The target was the GH36 C-terminal domain-containing protein from Devosia sp.

Target sequence: DLAQWSEAECSAATQHIARYKSLRHVITRGDLYRLAPPTHGSISGFIYVAKDKSEAVLFIHRGFRERVTDNESLLIDGLDPTSVYIVEGHDTAMSGRAWARIGYQPALKNLEGAMLHVRRQ

Starting binder sequence: MSSEEREELRKEIRDLVKDQAKALDSGNEKDIFDAISFLRILAYITKDPEVFEYLEKLKRYVRKNR

Predicted complex (target, then binder):
Amino acid sequence: DLAQWSEAECSAATQHIARYKSLRHVITRGDLYRLAPPTHGSISGFIYVAKDKSEAVLFIHRGFRERVTDNESLLIDGLDPTSVYIVEGHDTAMSGRAWARIGYQPALKNLEGAMLHVRRQ
Amino acid sequence: MSSEEREELRKEIRDLVKDQAKALDSGNEKDIFDAISFLRILAYITKDPEVFEYLEKLKRYVRKNR
Repeated sequence: DLAQWSEAECSAATQHIARYKSLRHVITRGDLYRLAPPTHGSISGFIYVAKDKSEAVLFIHRGFRERVTDNESLLIDGLDPTSVYIVEGHDTAMSGRAWARIGYQPALKNLEGAMLHVRRQ
Repeated sequence: MSSEEREELRKEIRDLVKDQAKALDSGNEKDIFDAISFLRILAYITKDPEVFEYLEKLKRYVRKNR
């Protein structure tokens, strides 16, 4: 508990806190959707969608599993099906309907999580 | 990062953990999942046992009430 944090750990913690504070308004004001995990996967998530559906904050987490399926996708609920959204770090925008049917495939190791900003185009 | 800056960061984390842990008092599902989501990422980054302990309290509450 008093372990000395590396420079990288301090930087990552500072960044996570700053990003959370900048996105907190969406989390506080938005609607929560619990995202169903894939049947055989370890990925779970929550998304907070702004009331006007202009943006959202997606939280994803990979739980520990000895047998991990590499191609897990998390279906994203709550978005406007006819609007186009980009998820932070993903290079292709898709409609809300497509995000709900195709889903997001995270590159997370066991026990990793991510907080991703989702923006309507 | 100076030793003083590291201590300030540590204190800020403790304060945020205390604020997020208050979600149990509210019983509000949205606040609890907000706290779990934020703390889970923070726990992985910092490896801090105290952050993990609060996270486990929140998770136990969710299991007990589902």

All structures and effects below were computed, by comparing predicted complexes, and none was measured.

The first design was F38Y, in the binder's second helix. Phe38 had packed against the target's His16 and Tyr20, with a backbone hydrogen bond to His16. The mutation was predicted to impair binding severely, so the starting binder remained the parent, the best design so far. The complex could not be modelled reliably, but the added hydroxyl may have lacked room or a polar partner.

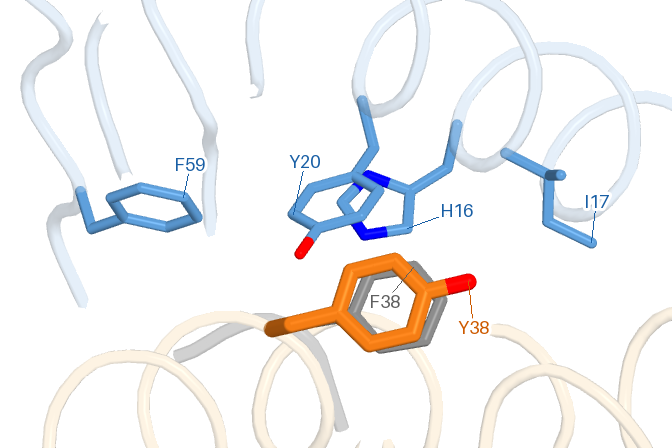
F38Y near target His16, Ile17, Tyr20 and Phe59, with the old side chain gray, the new one orange and target residues blue. These views use one predicted model apiece and draw its polar contacts as dashes; the text follows the consensus of the predictions, so the two can differ.

F38L replaced the same ring beside target His16 and Tyr20. Predicted binding went up, and this design became the parent. Leu38 kept the packing on Tyr20, and binder Asp34 and Ile36 gained contacts with target Tyr48 and Phe46, although the first helix lost some of its own. A smaller hydrophobic side chain probably let the second helix settle closer.

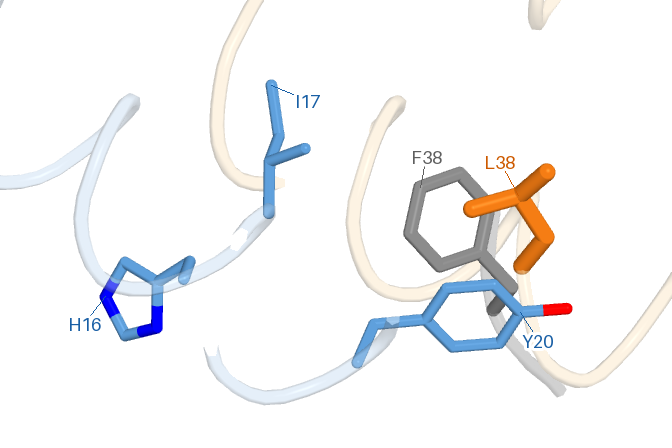
F38L with target His16, Ile17 and Tyr20.

In E12G+K30R+L38I, binder Glu12 had formed a salt bridge with target Lys21, Lys30 had hydrogen-bonded to the backbone of target Ile27 and Thr28 and lain against Tyr48, and Leu38 had touched Tyr20. The combination was computed to be strongly destabilizing for binding and was dropped. No dependable binding mode emerged. Glycine and β-branched isoleucine both suit helices less well than the residues they replaced, but no single mutation could be blamed.

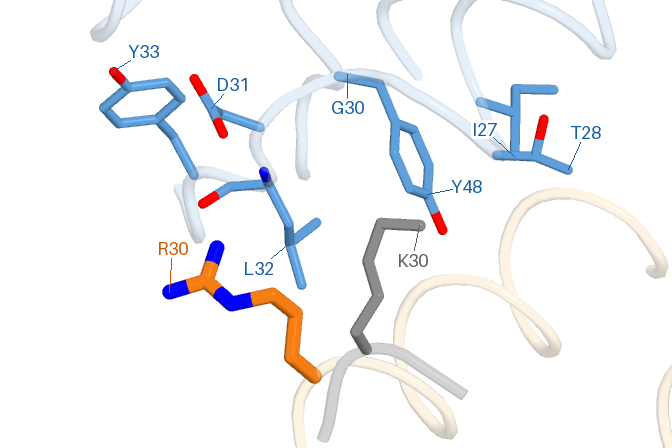
K30R laid onto the parent's pose, near target Ile27, Thr28, Gly30 and Tyr48.

R40F+I41L changed neighbors in the second helix. Arg40 had only grazed target Phe59, Ile60, Gly113 and Ala114, while Ile41 had packed on His16, Tyr20 and Met115. The pair was predicted to weaken binding greatly and was discarded. Phe40 lay against target Phe46, Phe59, Ile60 and His61, and Leu41 exchanged Met115 for Ile17. The extra packing may have come at the cost of shifting the helix.

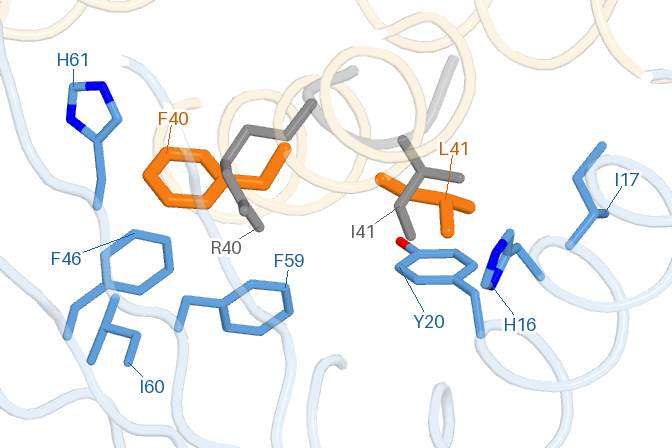
R40F+I41L with target His16, Ile17, Tyr20, Phe46, Phe59 and His61.

For L9V+E12R+S37N, binder Leu9 had touched target Leu2 and Cys10, Glu12 had paired with Lys21, and Ser37 had sat against Phe46 and Phe59. Modelled binding fell sharply, and the parent stayed. The binder could not be placed with confidence. Shorter reach at position 9, a positive charge facing target Lys21 and crowding at position 37 were all possible causes.

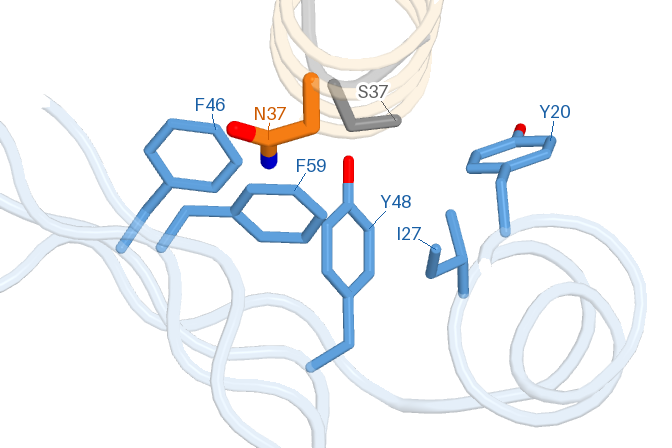
S37N laid onto the parent's pose, near target Phe46, Tyr48 and Phe59.

S37V+L38A+N65W altered Ser37, next to target Phe46 and Phe59, Leu38, next to Tyr20, and Asn65 in the third helix, which brushed Arg34. The predicted effect on binding was heavily destabilizing, and none was kept. Again the model found no convincing complex. Valine might have crowded the aromatic rings and alanine left a gap, but the effects could not be separated.

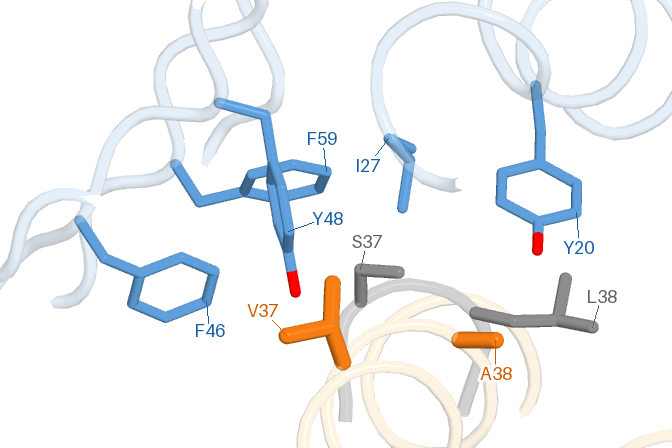
S37V+L38A with target Tyr20, Phe46, Tyr48 and Phe59.

In M1F+F33Y, binder Met1 had touched target Cys10 and made a backbone hydrogen bond to Glu7. Phe33 had packed on target Leu32, Arg34 and Phe46, with a backbone hydrogen bond to Tyr48. Together the mutations were predicted to improve binding, and both entered the parent. Phe1 kept the old contacts and spread onto Glu7 and Ser11, while Tyr33 had the same partners as before. The broader N-terminal packing may have helped, though neither mutation was tested alone.

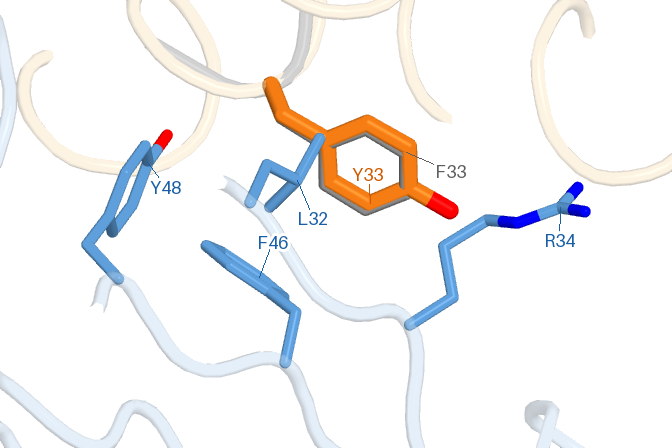
F33Y with target Leu32, Arg34, Phe46 and Tyr48.

E12D+D19E+D34A changed three acidic residues. Glu12 had paired with target Lys21, Asp19 had no lasting contact, and Asp34 had packed on and hydrogen-bonded to Tyr48. Computed binding rose, and this became the parent. Asp12 traded the salt bridge for packing on target Ile17. The longer Glu19 reached Tyr20, packing and hydrogen-bonding there, and formed a salt bridge with Arg24. Ala34 kept the packing and backbone hydrogen bond to Tyr48. Both the added reach and the removal of a charge from an aromatic surface could have contributed.

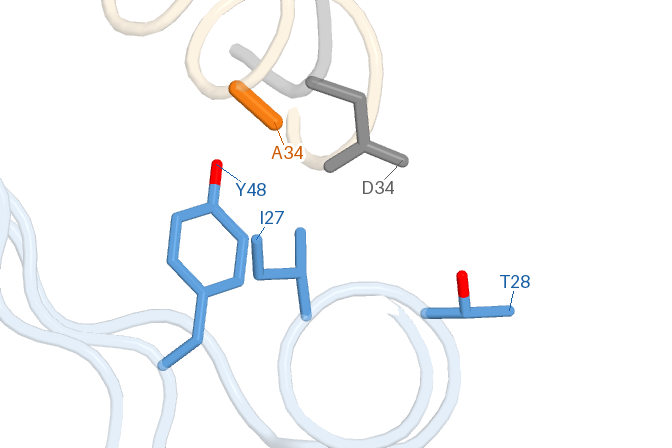
D34A with target Ile27, Thr28 and Tyr48.

I13V shortened a first-helix residue that rested on target Trp5. It was modelled as neutral for binding and was not adopted. Val13 still reached Trp5, so the missing methyl group seemed dispensable.

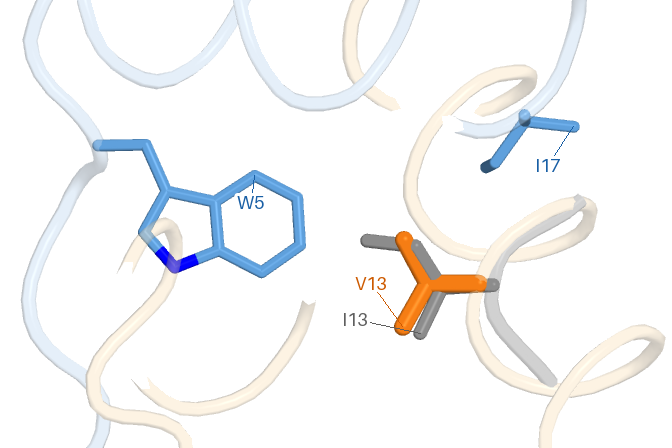
I13V with target Trp5 and Ile17.

S37G removed the side chain that lay against target Phe59. The mutation was predicted to impair binding and was left out. Gly37 only skimmed Phe46 and Phe59, and binder Glu19 and Gln20 lost their hydrogen bonds to target Tyr20. Glycine probably left a small void and loosened the helix.

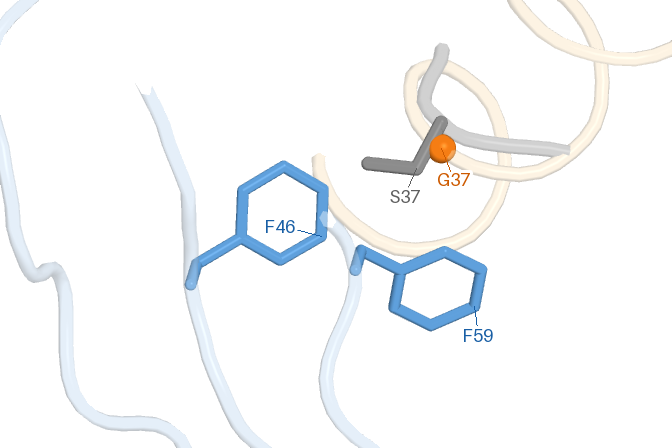
S37G with target Phe46 and Phe59.

F52I lay in the third helix, where Phe52 had no consistent contact with the target. Predicted binding hardly moved, and the parent was retained. Ile52 also stayed clear of the target, which likely explained the tolerance.

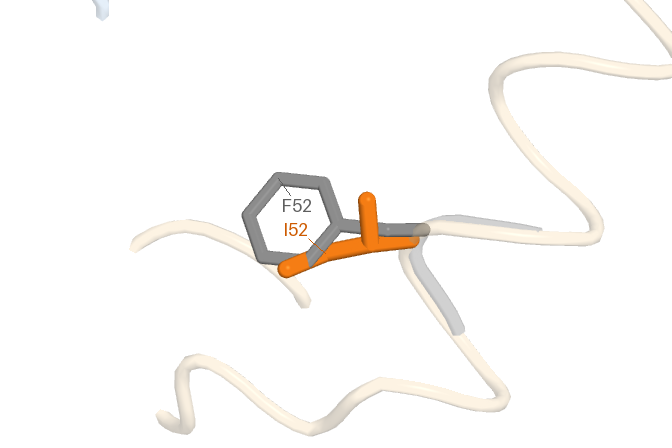
F52I, with no target residue close enough to draw.

In I13V+Q20F+R66Q, binder Ile13 had touched target Trp5, Gln20 had hydrogen-bonded to Tyr20, and the terminal Arg66 had no regular partner. The set was computed to destabilize binding and was not carried forward. Val13 now only brushed target Ile17, and Phe20 scarcely met Tyr20, while Gln66 remained free. As I13V alone had been neutral, the loss of the polar side chain at position 20 was the likeliest cause, though it was not isolated.

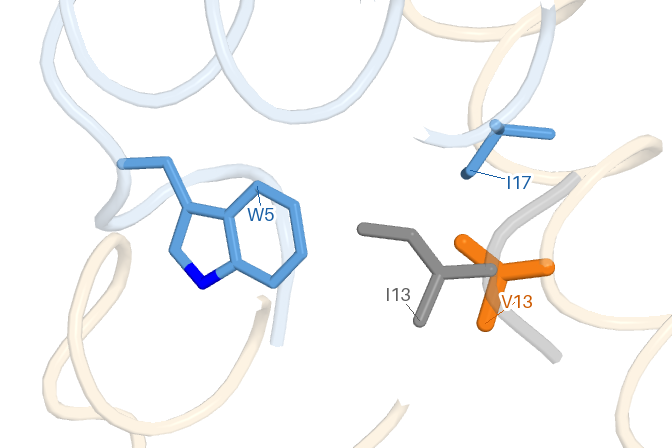
I13V with target Trp5 and Ile17.

R40N replaced the arginine that, in this parent, packed on target His61. It was predicted to reduce binding drastically and was discarded. Asn40 made no stable contact, and binder Glu19 lost its hold on target Tyr20. Arginine's reach or its charge may have helped to position the whole binder.

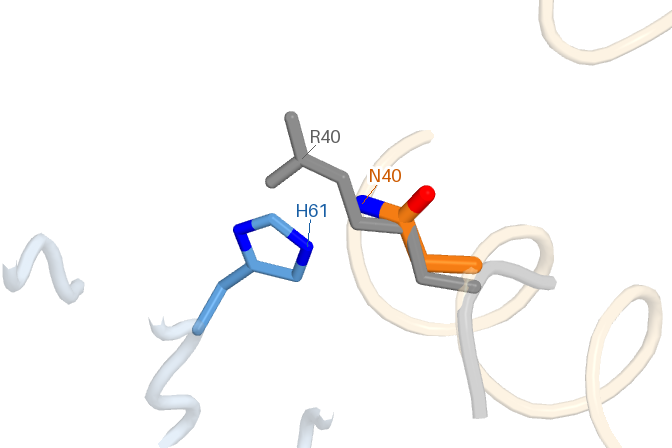
R40N with target His61.

V51I enlarged a third-helix residue that had no persistent target contact. Modelled binding declined, so Val51 stayed. Ile51 did not reach the target either, and binder Ile45 lost its packing on target His16. The contacts offered no clear explanation, though the larger side chain may have disturbed the binder's own core.

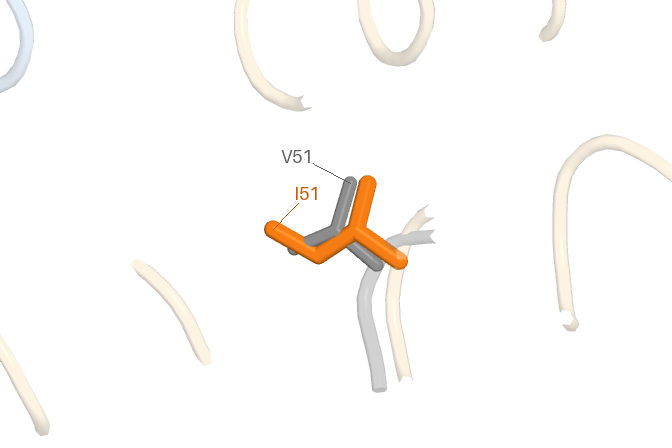
V51I, with no target residue close enough to draw.

V17L changed a first-helix residue that likewise lacked a steady partner on the target. The prediction was neutral for binding, and the parent was unchanged. Leu17 remained off the interface, and new packing elsewhere, such as binder Leu42 on target Ala13, brought no evident benefit.

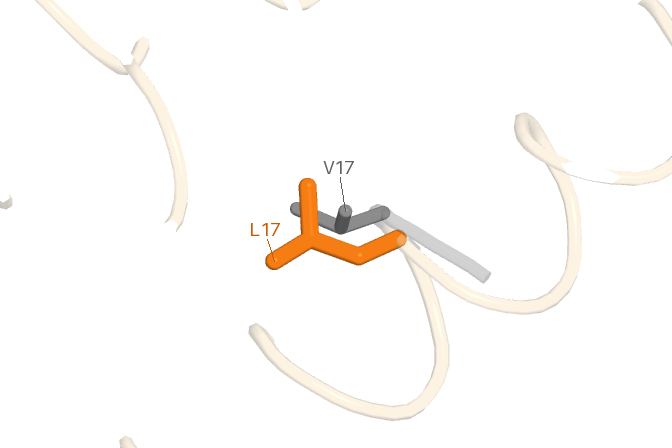
V17L, with no target residue close enough to draw.

E5A removed a charge early in the first helix, where Glu5 had not engaged the target. It had essentially no predicted effect on binding and was not kept. Ala5 made no contact either, suggesting that this charge mattered little.

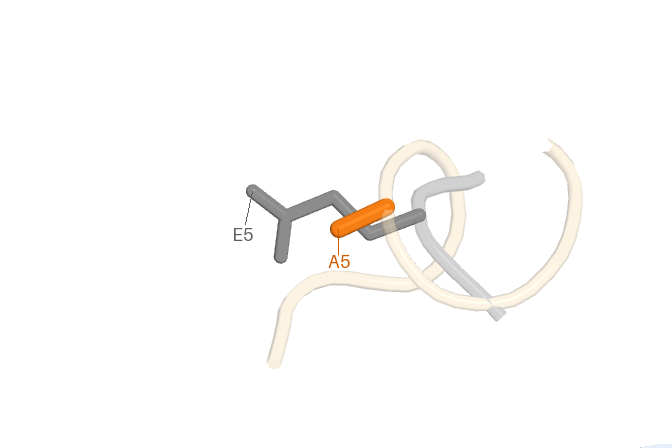
E5A, with no target residue close enough to draw.

R40Y put an aromatic ring in place of the arginine beside target His61. Computed binding dropped steeply, and Arg40 was retained. Tyr40 touched target His61 and Gly113, but binder Glu19 and Gln20 lost contacts with Tyr20, and Leu38 lost its backbone hydrogen bond to His16. Taken with the phenylalanine and asparagine designs, this suggested that the site needed a long, flexible or positively charged side chain, for which bulk was no substitute.

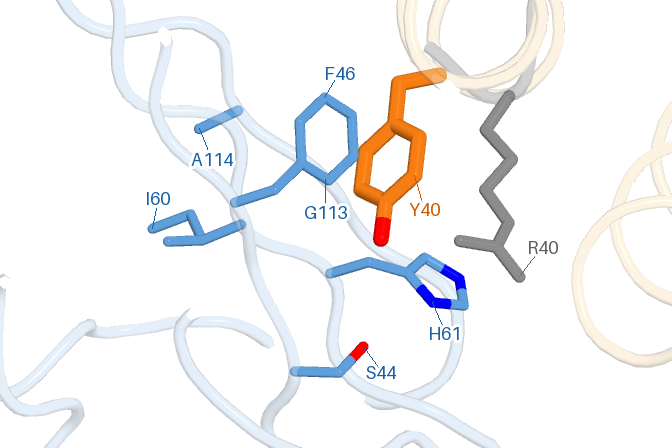
R40Y with target Phe46, Ile60, His61, Gly113 and Ala114.

N28D+S37G combined a change at Asn28, a loop residue without a regular target contact, with removal of the serine side chain against target Phe59. The pair was predicted to destabilize binding and was dropped. Asp28 found no partner, Gly37 hardly reached Phe46 and Phe59, and binder Glu19 again let go of target Tyr20. This resembled S37G alone, so the glycine probably accounted for the loss.

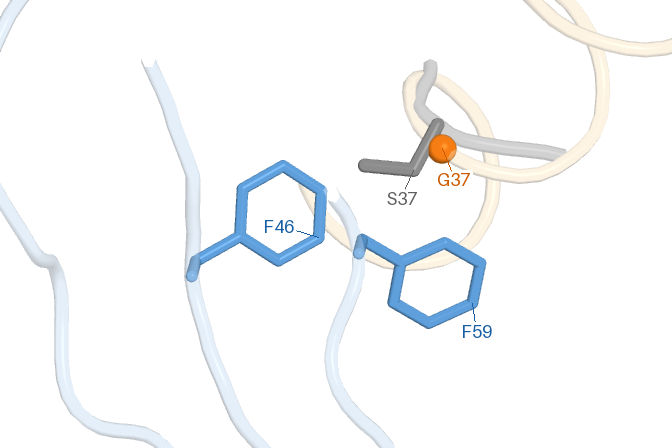
S37G with target Phe46 and Phe59.

The best design overall carried M1F+E12D+D19E+F33Y+D34A+F38L. It was predicted to bind far better than the starting binder, with a confidently modelled interface.

Final binder sequence: FSSEEREELRKDIRDLVKEQAKALDSGNEKDIYAAISLLRILAYITKDPEVFEYLEKLKRYVRKNR

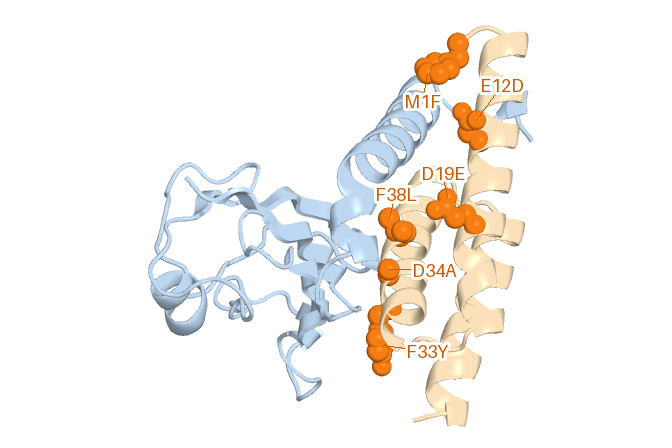
The final complex, with the target pale blue, the binder pale orange and the side chains that differ from the start as orange spheres.

The predictions favored a closely fitted second helix. The best-supported choices were leucine at binder position 38, against target Tyr20, Phe59 and Met115, serine at 37, against Phe59, and arginine at 40, against His61. Around them, the hydrophobic Ile41, Leu42, Tyr44 and Ile45 covered target His16, its helical neighbors and the strand from Leu111 to Met115. Binder Tyr33 packed on target Arg34 and Phe46 and hydrogen-bonded to Arg34, a small Ala34 sat on Tyr48, and Lys30 bonded to the backbone of Thr28 and Gly30.

Along the first helix and N-terminus, the models favored hydrophobic packing by binder Phe1, Leu9 and either isoleucine or valine at 13 on the target surface around Trp5 and Cys10. Binder Arg6 and Arg10 paired with target Glu7 and Asp1, while Glu19 and Gln20 supplied long polar side chains for Tyr20, with Glu19 also reaching Arg24. Many of these residues were changed only in combination or not at all, so their individual value remained uncertain.

The predictions argued against aromatic rings at binder positions 38 and 40, asparagine at 40, glycine at 37, isoleucine at 51 and, less certainly, phenylalanine at 20. Positions 5, 17 and 52 tolerated the mutations tried but offered no predicted gain.